# Reviewing a minibinder against a Rossellomorea glycolipid-binding domain protein

A tyrosine on one of the target's strands lies where two helices of the starting binder meet its surface. The target is a glycolipid-binding domain-containing protein from Rossellomorea, and the binder has 65 residues in three helices. None of these designs has been made or assayed, so all structures and outcomes are computed.

Target sequence: MIRWKNQREETEELSLTEKDGCITIQSTVHHSATEIRYSLELDRSWTFRKGSIRIGDRSLTLHADGSGSWSDGEHGPIEELTGAIDIDISCTPFTNSLPINRMEWVQGRTVSMDVVYLSVPDLTFRKVNQHYTLLRDSNGIREFCYQSPTYESSIFVDREGLVVDYPGLFLRI

Starting binder: MDLYELQMRLKHGDLSKEEAKEIFKEMFQRLKEEMAENPGDDEINKKLKAFRKLVQRQANRFFGQ

That tyrosine is Y151. Residues numbered above 65 belong to the target, and lower numbers belong to the binder unless marked otherwise. Each mutant is built from and compared with the parent, the best design so far.

## The rim of the site and helix 3

The first mutant combines E5Y, G13Y and R57Y. On helix 1, E5 forms a salt bridge with target R8, while G13 in a loop and R57 on helix 3 only graze the target. This form is predicted to perform far worse than the parent and is dropped. It has no reliable pose, so the lost charge pair and the added bulk are only possible causes.

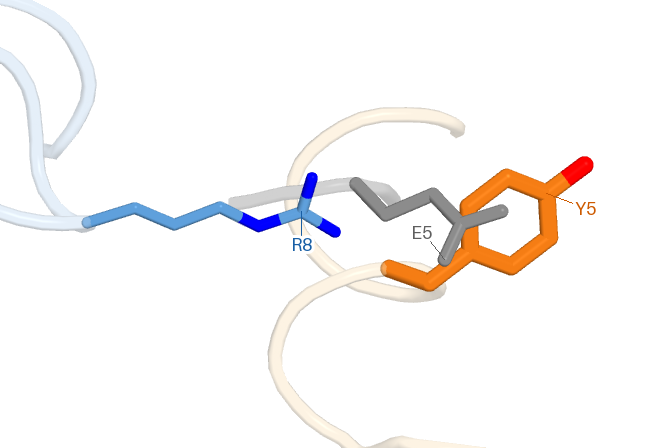
E5Y, laid onto the parent's pose, is shown with the old side chain in gray, the new one in orange and target R8 in blue. Throughout, dashed lines are the polar contacts of just the one model drawn; some don't hold up in repeat predictions, and the text doesn't count them.

A50L and Q58N both alter helix 3. A50 has no lasting contact, while Q58 rests against Y151 and hydrogen-bonds to the E152 backbone. In short, better binding is predicted, and this becomes the parent. L50 reaches P167 and G168, N58 keeps the backbone bond, and R57 gains links to E152 and S154. The added hydrophobic contact plausibly helps, though neither mutation is tested alone.

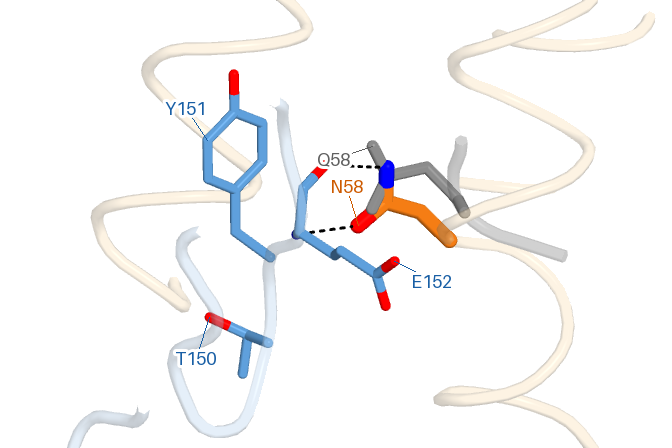
Q58N beside target T150, Y151 and E152.

## Around target Y151

Q7K, L10I, K11R and R61N come together. Binder Q7, L10 and K11 all touch Y151 from helix 1, and R61 on helix 3 pairs with E152. With these mutations, the modelled binder holds the target far less firmly, so the parent stays. No dependable pose emerges. One possibility is that a charge at position 7 sits badly between Y151 and L169.

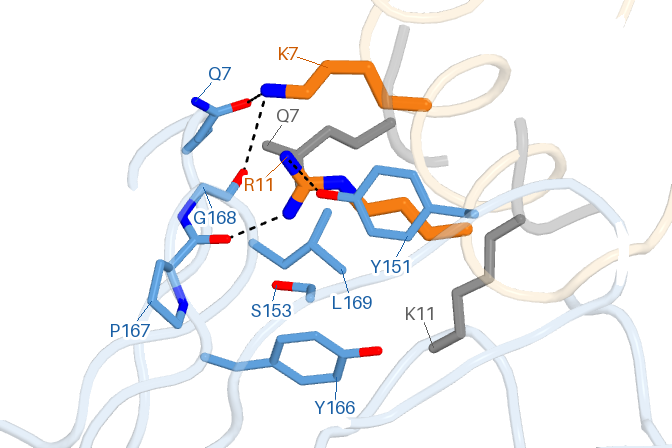
K11R and Q7K near target Y151, Y166, G168 and L169.

K11V and R61W replace a lysine lying against Y117, Y146 and Y151 and an arginine contacting T150 and E152. Should the binder carry both, its affinity is expected to fall, and neither is kept. The pose shifts: V11 touches Y151 and L169, W61 retains only T150, and E5 loses target R8. Valine may be too short to fill the lysine's place among the tyrosines.

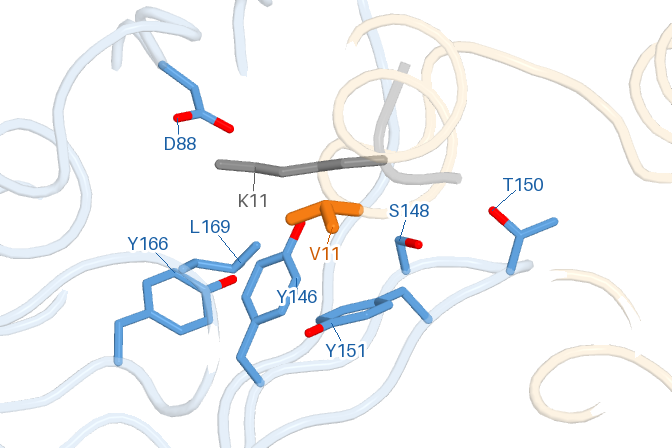
K11V among target D88, Y146, S148, Y151 and L169.

Next come Q7N and L10M. Binder Q7 hydrogen-bonds to Y151 and the G168 backbone, while L10 leans on Y151 and bonds to T150 through its own backbone. Introduced together, they improve predicted binding and are carried forward. N7 keeps the Y151 bond but not the one to G168, M10 repeats leucine's contacts, and L3 now meets target Q7. A shorter amide beside a flexible methionine may fit better, but the contacts give no clear explanation.

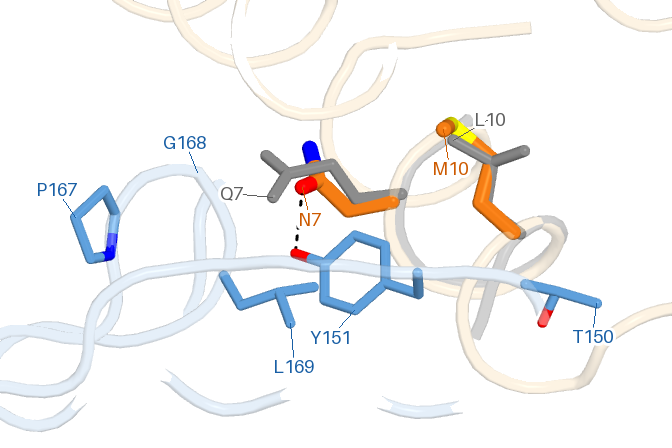
Q7N and L10M around target T150, Y151, G168 and L169.

Another mutant carries N7L, M8Q and F62L. N7 bonds to Y151, M8 lies against S90 and L169, and F62 has no steady partner. Against the target, this form is computed to perform worse than the parent and is set aside. L7 keeps the packing but cannot make the hydrogen bond, Q8 bonds to the S90 backbone, and K11 loses its salt bridge with D88. The site may prefer a polar group at 7 and a nonpolar one at 8.

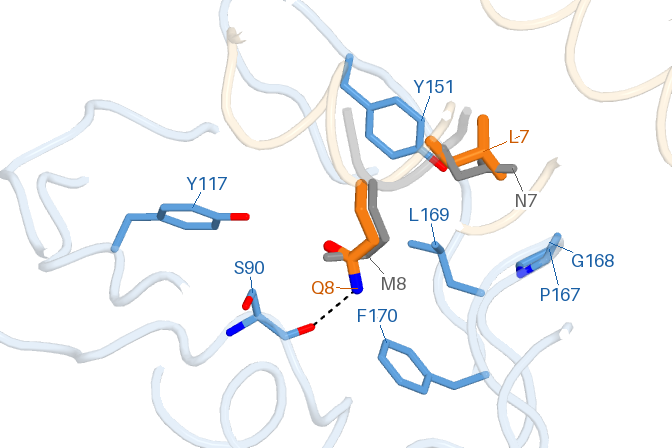
N7L and M8Q near target S90, Y151 and L169.

## The D88, S90 and Y117 side

K11R and R57N alter two salt-bridging residues: K11 pairs with D88, and R57 pairs with E152 while also contacting S153 and S154. The prediction, in brief, is about the same binding, and the parent stands. R11 keeps the D88 bridge and bonds to Y166, whereas N57 hardly reaches the strand. Unless the effects cancel, either long cation suits position 11 and the bridge from 57 is dispensable.

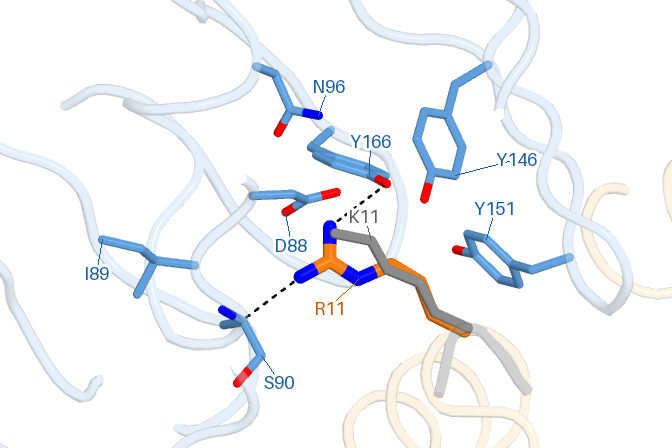
K11R among target D88, Y146, Y151 and Y166.

M8Y and N58K replace the methionine against S90 and L169 and the asparagine bonded to the E152 backbone. With this pair, the binder is predicted to grip far less firmly, and both are discarded. The mutant cannot be placed with confidence. A rigid ring may crowd position 8, or lysine may fail to replace the amide's bond.

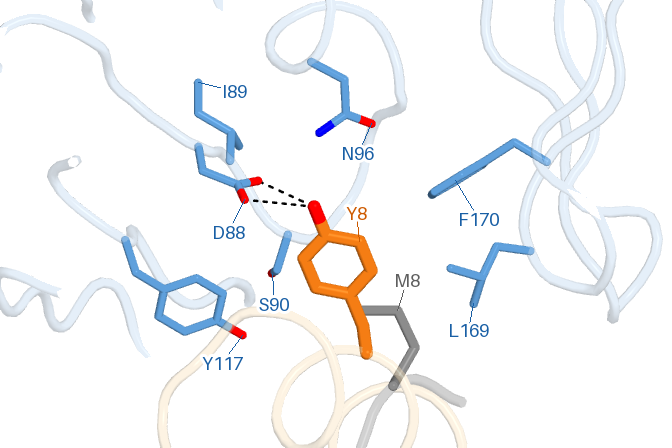
M8Y near target D88, S90, Y117 and L169.

H12D, D42K and R57M follow. H12 rests on Y117 and bonds through its backbone to R126, D42 is off the interface, and R57 engages E152 through S154. Should the binder carry all three, its affinity is expected to rise, making this the new parent. D12 adds a hydrogen bond to Y117, M57 lies along E152 and S153, and K11 gains contact with Y166. A carboxylate is a good acceptor for a tyrosine hydroxyl, which may account for part of the shared gain.

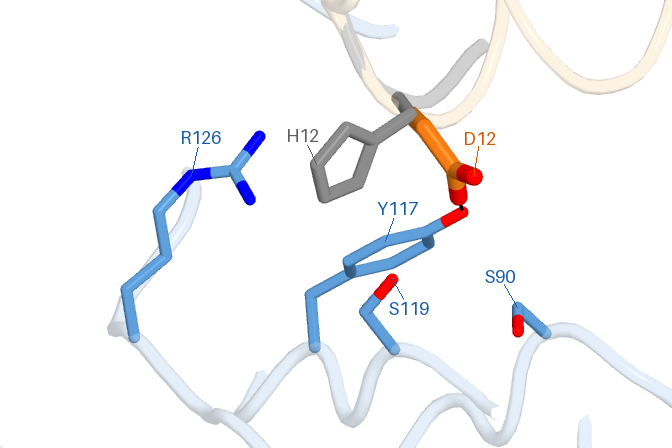
H12D beside target Y117, S119 and R126.

## The P167 and G168 loop and its neighbors

D2N, L3H, L50M and K53N make up one mutant. D2 pairs with target R8 and L50 covers P167 and G168, while L3 and K53 make only glancing contact. When introduced, the set greatly impairs predicted binding and is not kept. N2, H3 and N53 have no stable contacts, M50 leaves the loop, and K11 no longer lies against Y117 or Y146. Losing a salt bridge and a hydrophobic patch together probably loosens the interface.

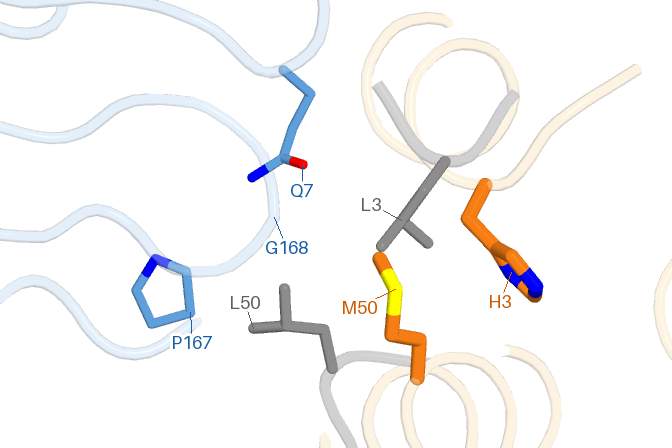
L50M and L3H near target Q7, P167 and G168.

L50I and R61F change the leucine on that loop and the arginine that bonds to the S148 and P149 backbones and pairs with E152. This form performs far worse in the prediction, so the parent remains. I50 loses the loop and F61 touches only T150, although L54 and M57 pick up P167. Isoleucine branches close to the backbone and may lack leucine's reach, but the arginine's lost bonds could also contribute.

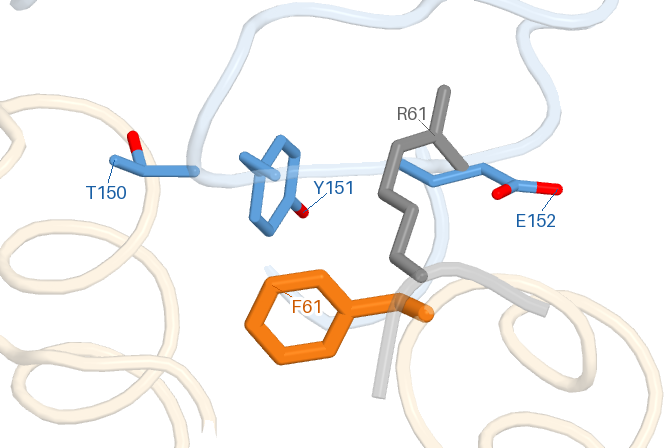
R61F beside target T150, Y151 and E152, with the parent laid onto the new pose.

D2E, N7A, M8Q and M57K span the site. D2 pairs with target R8, N7 bonds to Y151, M8 touches S90 and L169, and M57 meets E152 and S153. The short version is much weaker predicted binding, and the mutant is dropped. E2 preserves the salt bridge, but A7 loses the Y151 bond and the G168 contact, Q8 again bonds to the S90 backbone, and K57 scarcely engages. As with N7L and M8Q, the changes at 7 and 8 are plausible causes.

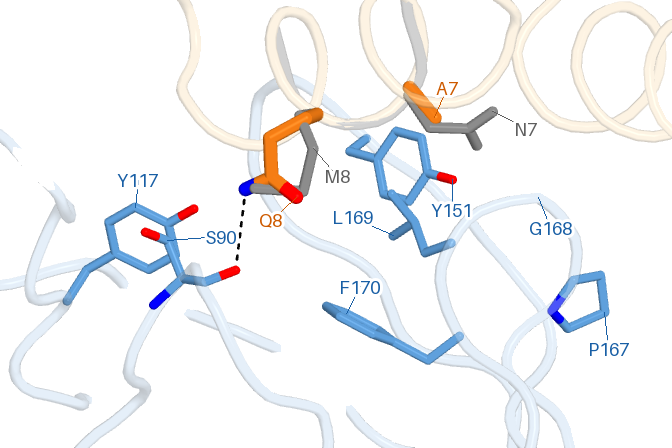
N7A and M8Q near target S90, Y151, G168 and L169.

## The binder's outer surface and the target R8 edge

A20T on helix 2 joins N45Q, N60A and F62V on helix 3. Of the old residues, only F62 even brushes the target, at T150. With these mutations, the modelled binder holds the target more firmly, and all are carried forward. None of the new residues makes a steady contact, and R61 loses its bond to the S148 backbone, so the contacts do not explain the gain.

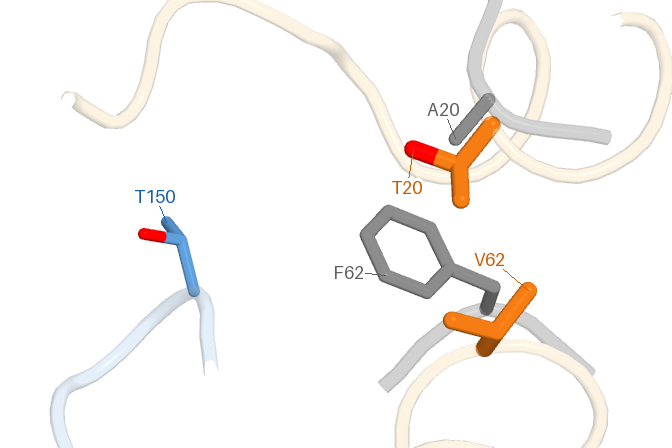
F62V and A20T, with target T150.

D2V, Y4F, K11V and N58K all change contacting residues. D2 pairs with target R8, Y4 lies across target N6, Q7, R8 and L169, K11 bridges to D88, and N58 bonds to the E152 backbone. Should the binder carry this set, its computed affinity falls sharply, so the parent is retained. There is no trustworthy pose. Removing the charges that meet target R8 and D88 is a likely cost, and K11V and N58K each appear in an earlier losing mutant.

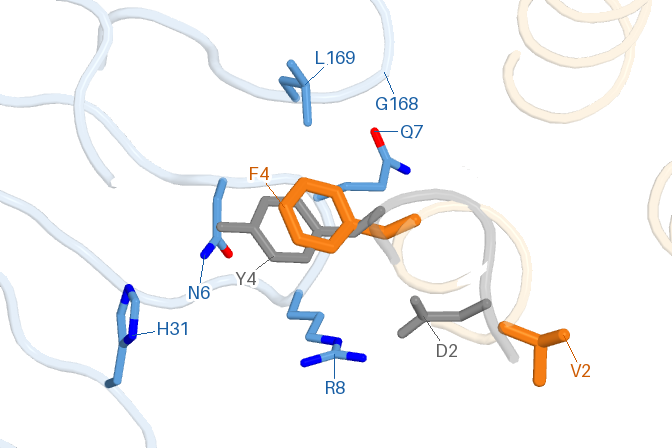
Y4F and D2V, laid onto the parent's pose, near target N6, Q7, R8 and L169.

E43K on helix 3 and Q65N at the C terminus replace residues with no persistent target contact. Introduced together, they have essentially no effect on predicted binding and are not adopted. The new side chains also stay clear of the target, which probably explains why even a charge reversal is tolerated.

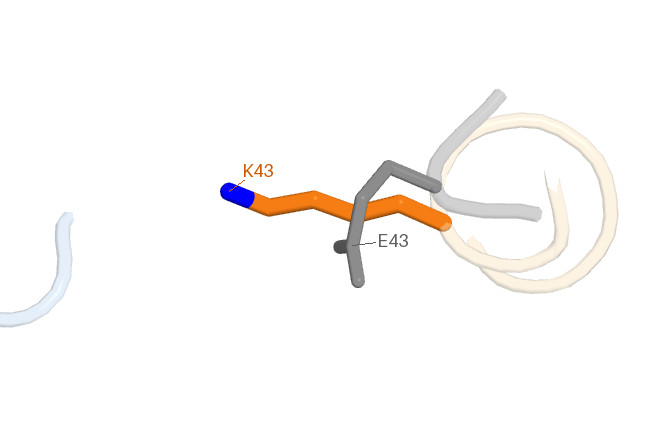
E43K, with no target residue close enough to draw.

D2E, Y4E, N7S and D12E run along the binder's N-terminal stretch. D2 and Y4 meet the target R8 edge, N7 bonds to Y151, and D12 bonds to Y117. Against the target, this form is predicted to do far worse than the parent and is rejected. E2 and E5 make no bridge to target R8, E4 touches only target Q7, and S7 loses the Y151 bond, though E12 bonds to Y117 and S119. Losing the ring at 4 and the amide at 7 may unseat helix 1.

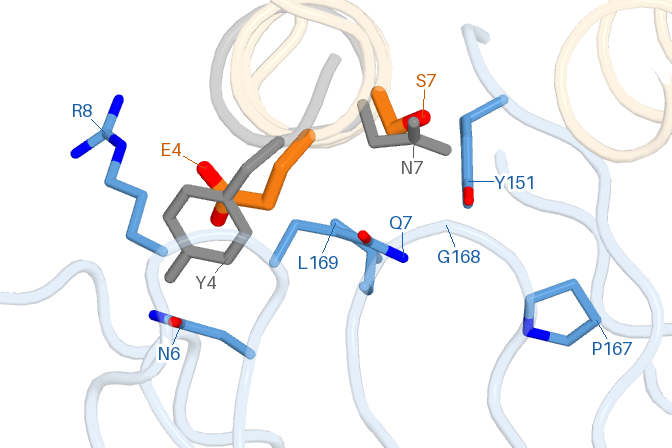
Y4E and N7S near target Q7, R8, Y151 and L169.

Y4F, D12E, K53A and R61F involve both contacting helices. Y4 covers target N6, Q7, R8 and L169, D12 bonds to Y117 and R126, K53 skims S154, and R61 now bonds to the T150 backbone. In short, little or no change in binding is predicted, and the parent stays. F4 keeps the tyrosine's contacts, E12 adds a bond to S119, and F61 rests on T150. This suggests that the ring at 4 matters more than its hydroxyl. It also points toward L50I in the earlier loss with R61F, although R61 has more polar contacts in that earlier parent.

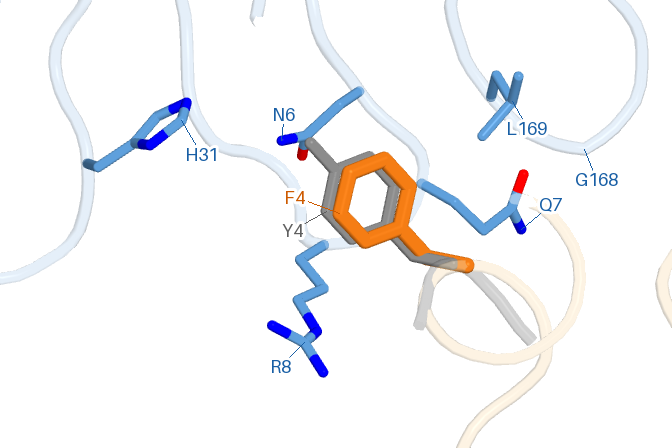
Y4F against target N6, Q7, R8 and L169.

## The interface as a whole

The best design carries Q7N, L10M, H12D, A20T, N45Q, A50L, R57M, Q58N, N60A and F62V. It is predicted to bind far better than the start, and its interface is modelled with confidence.

Final binder: MDLYELNMRMKDGDLSKEETKEIFKEMFQRLKEEMAENPGDKEIQKKLKLFRKLVQMNAARVFGQ

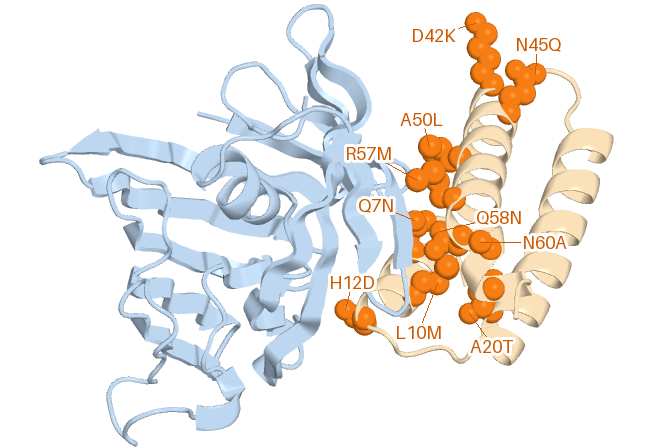
The final complex, with the target in pale blue, the binder in pale orange and side chains that differ from the start as orange spheres.

Because every mutant combines mutations, the preferences at single positions are inferences. On helix 1, the predictions favor an amide at 7 to hydrogen-bond with Y151, preferably asparagine paired with methionine at 10. They also favor methionine at 8 against S90 and L169, a long cation at 11 reaching D88 among the tyrosines, and a carboxylate at 12 for Y117. The target R8 edge suits an aromatic ring at 4 flanked by acids at 2 and 5.

On helix 3, they favor leucine at 50 against P167 and asparagine at 58 on the E152 backbone, with L54 touching Y151. Positions 57 and 61 appear more permissive, depending on the accompanying mutations.

The predictions disfavor combinations that remove the acids facing target R8 or the ring at 4, replace the amide at 7, or put glutamine or tyrosine at 8, valine at 11, isoleucine or methionine at 50, or lysine at 58.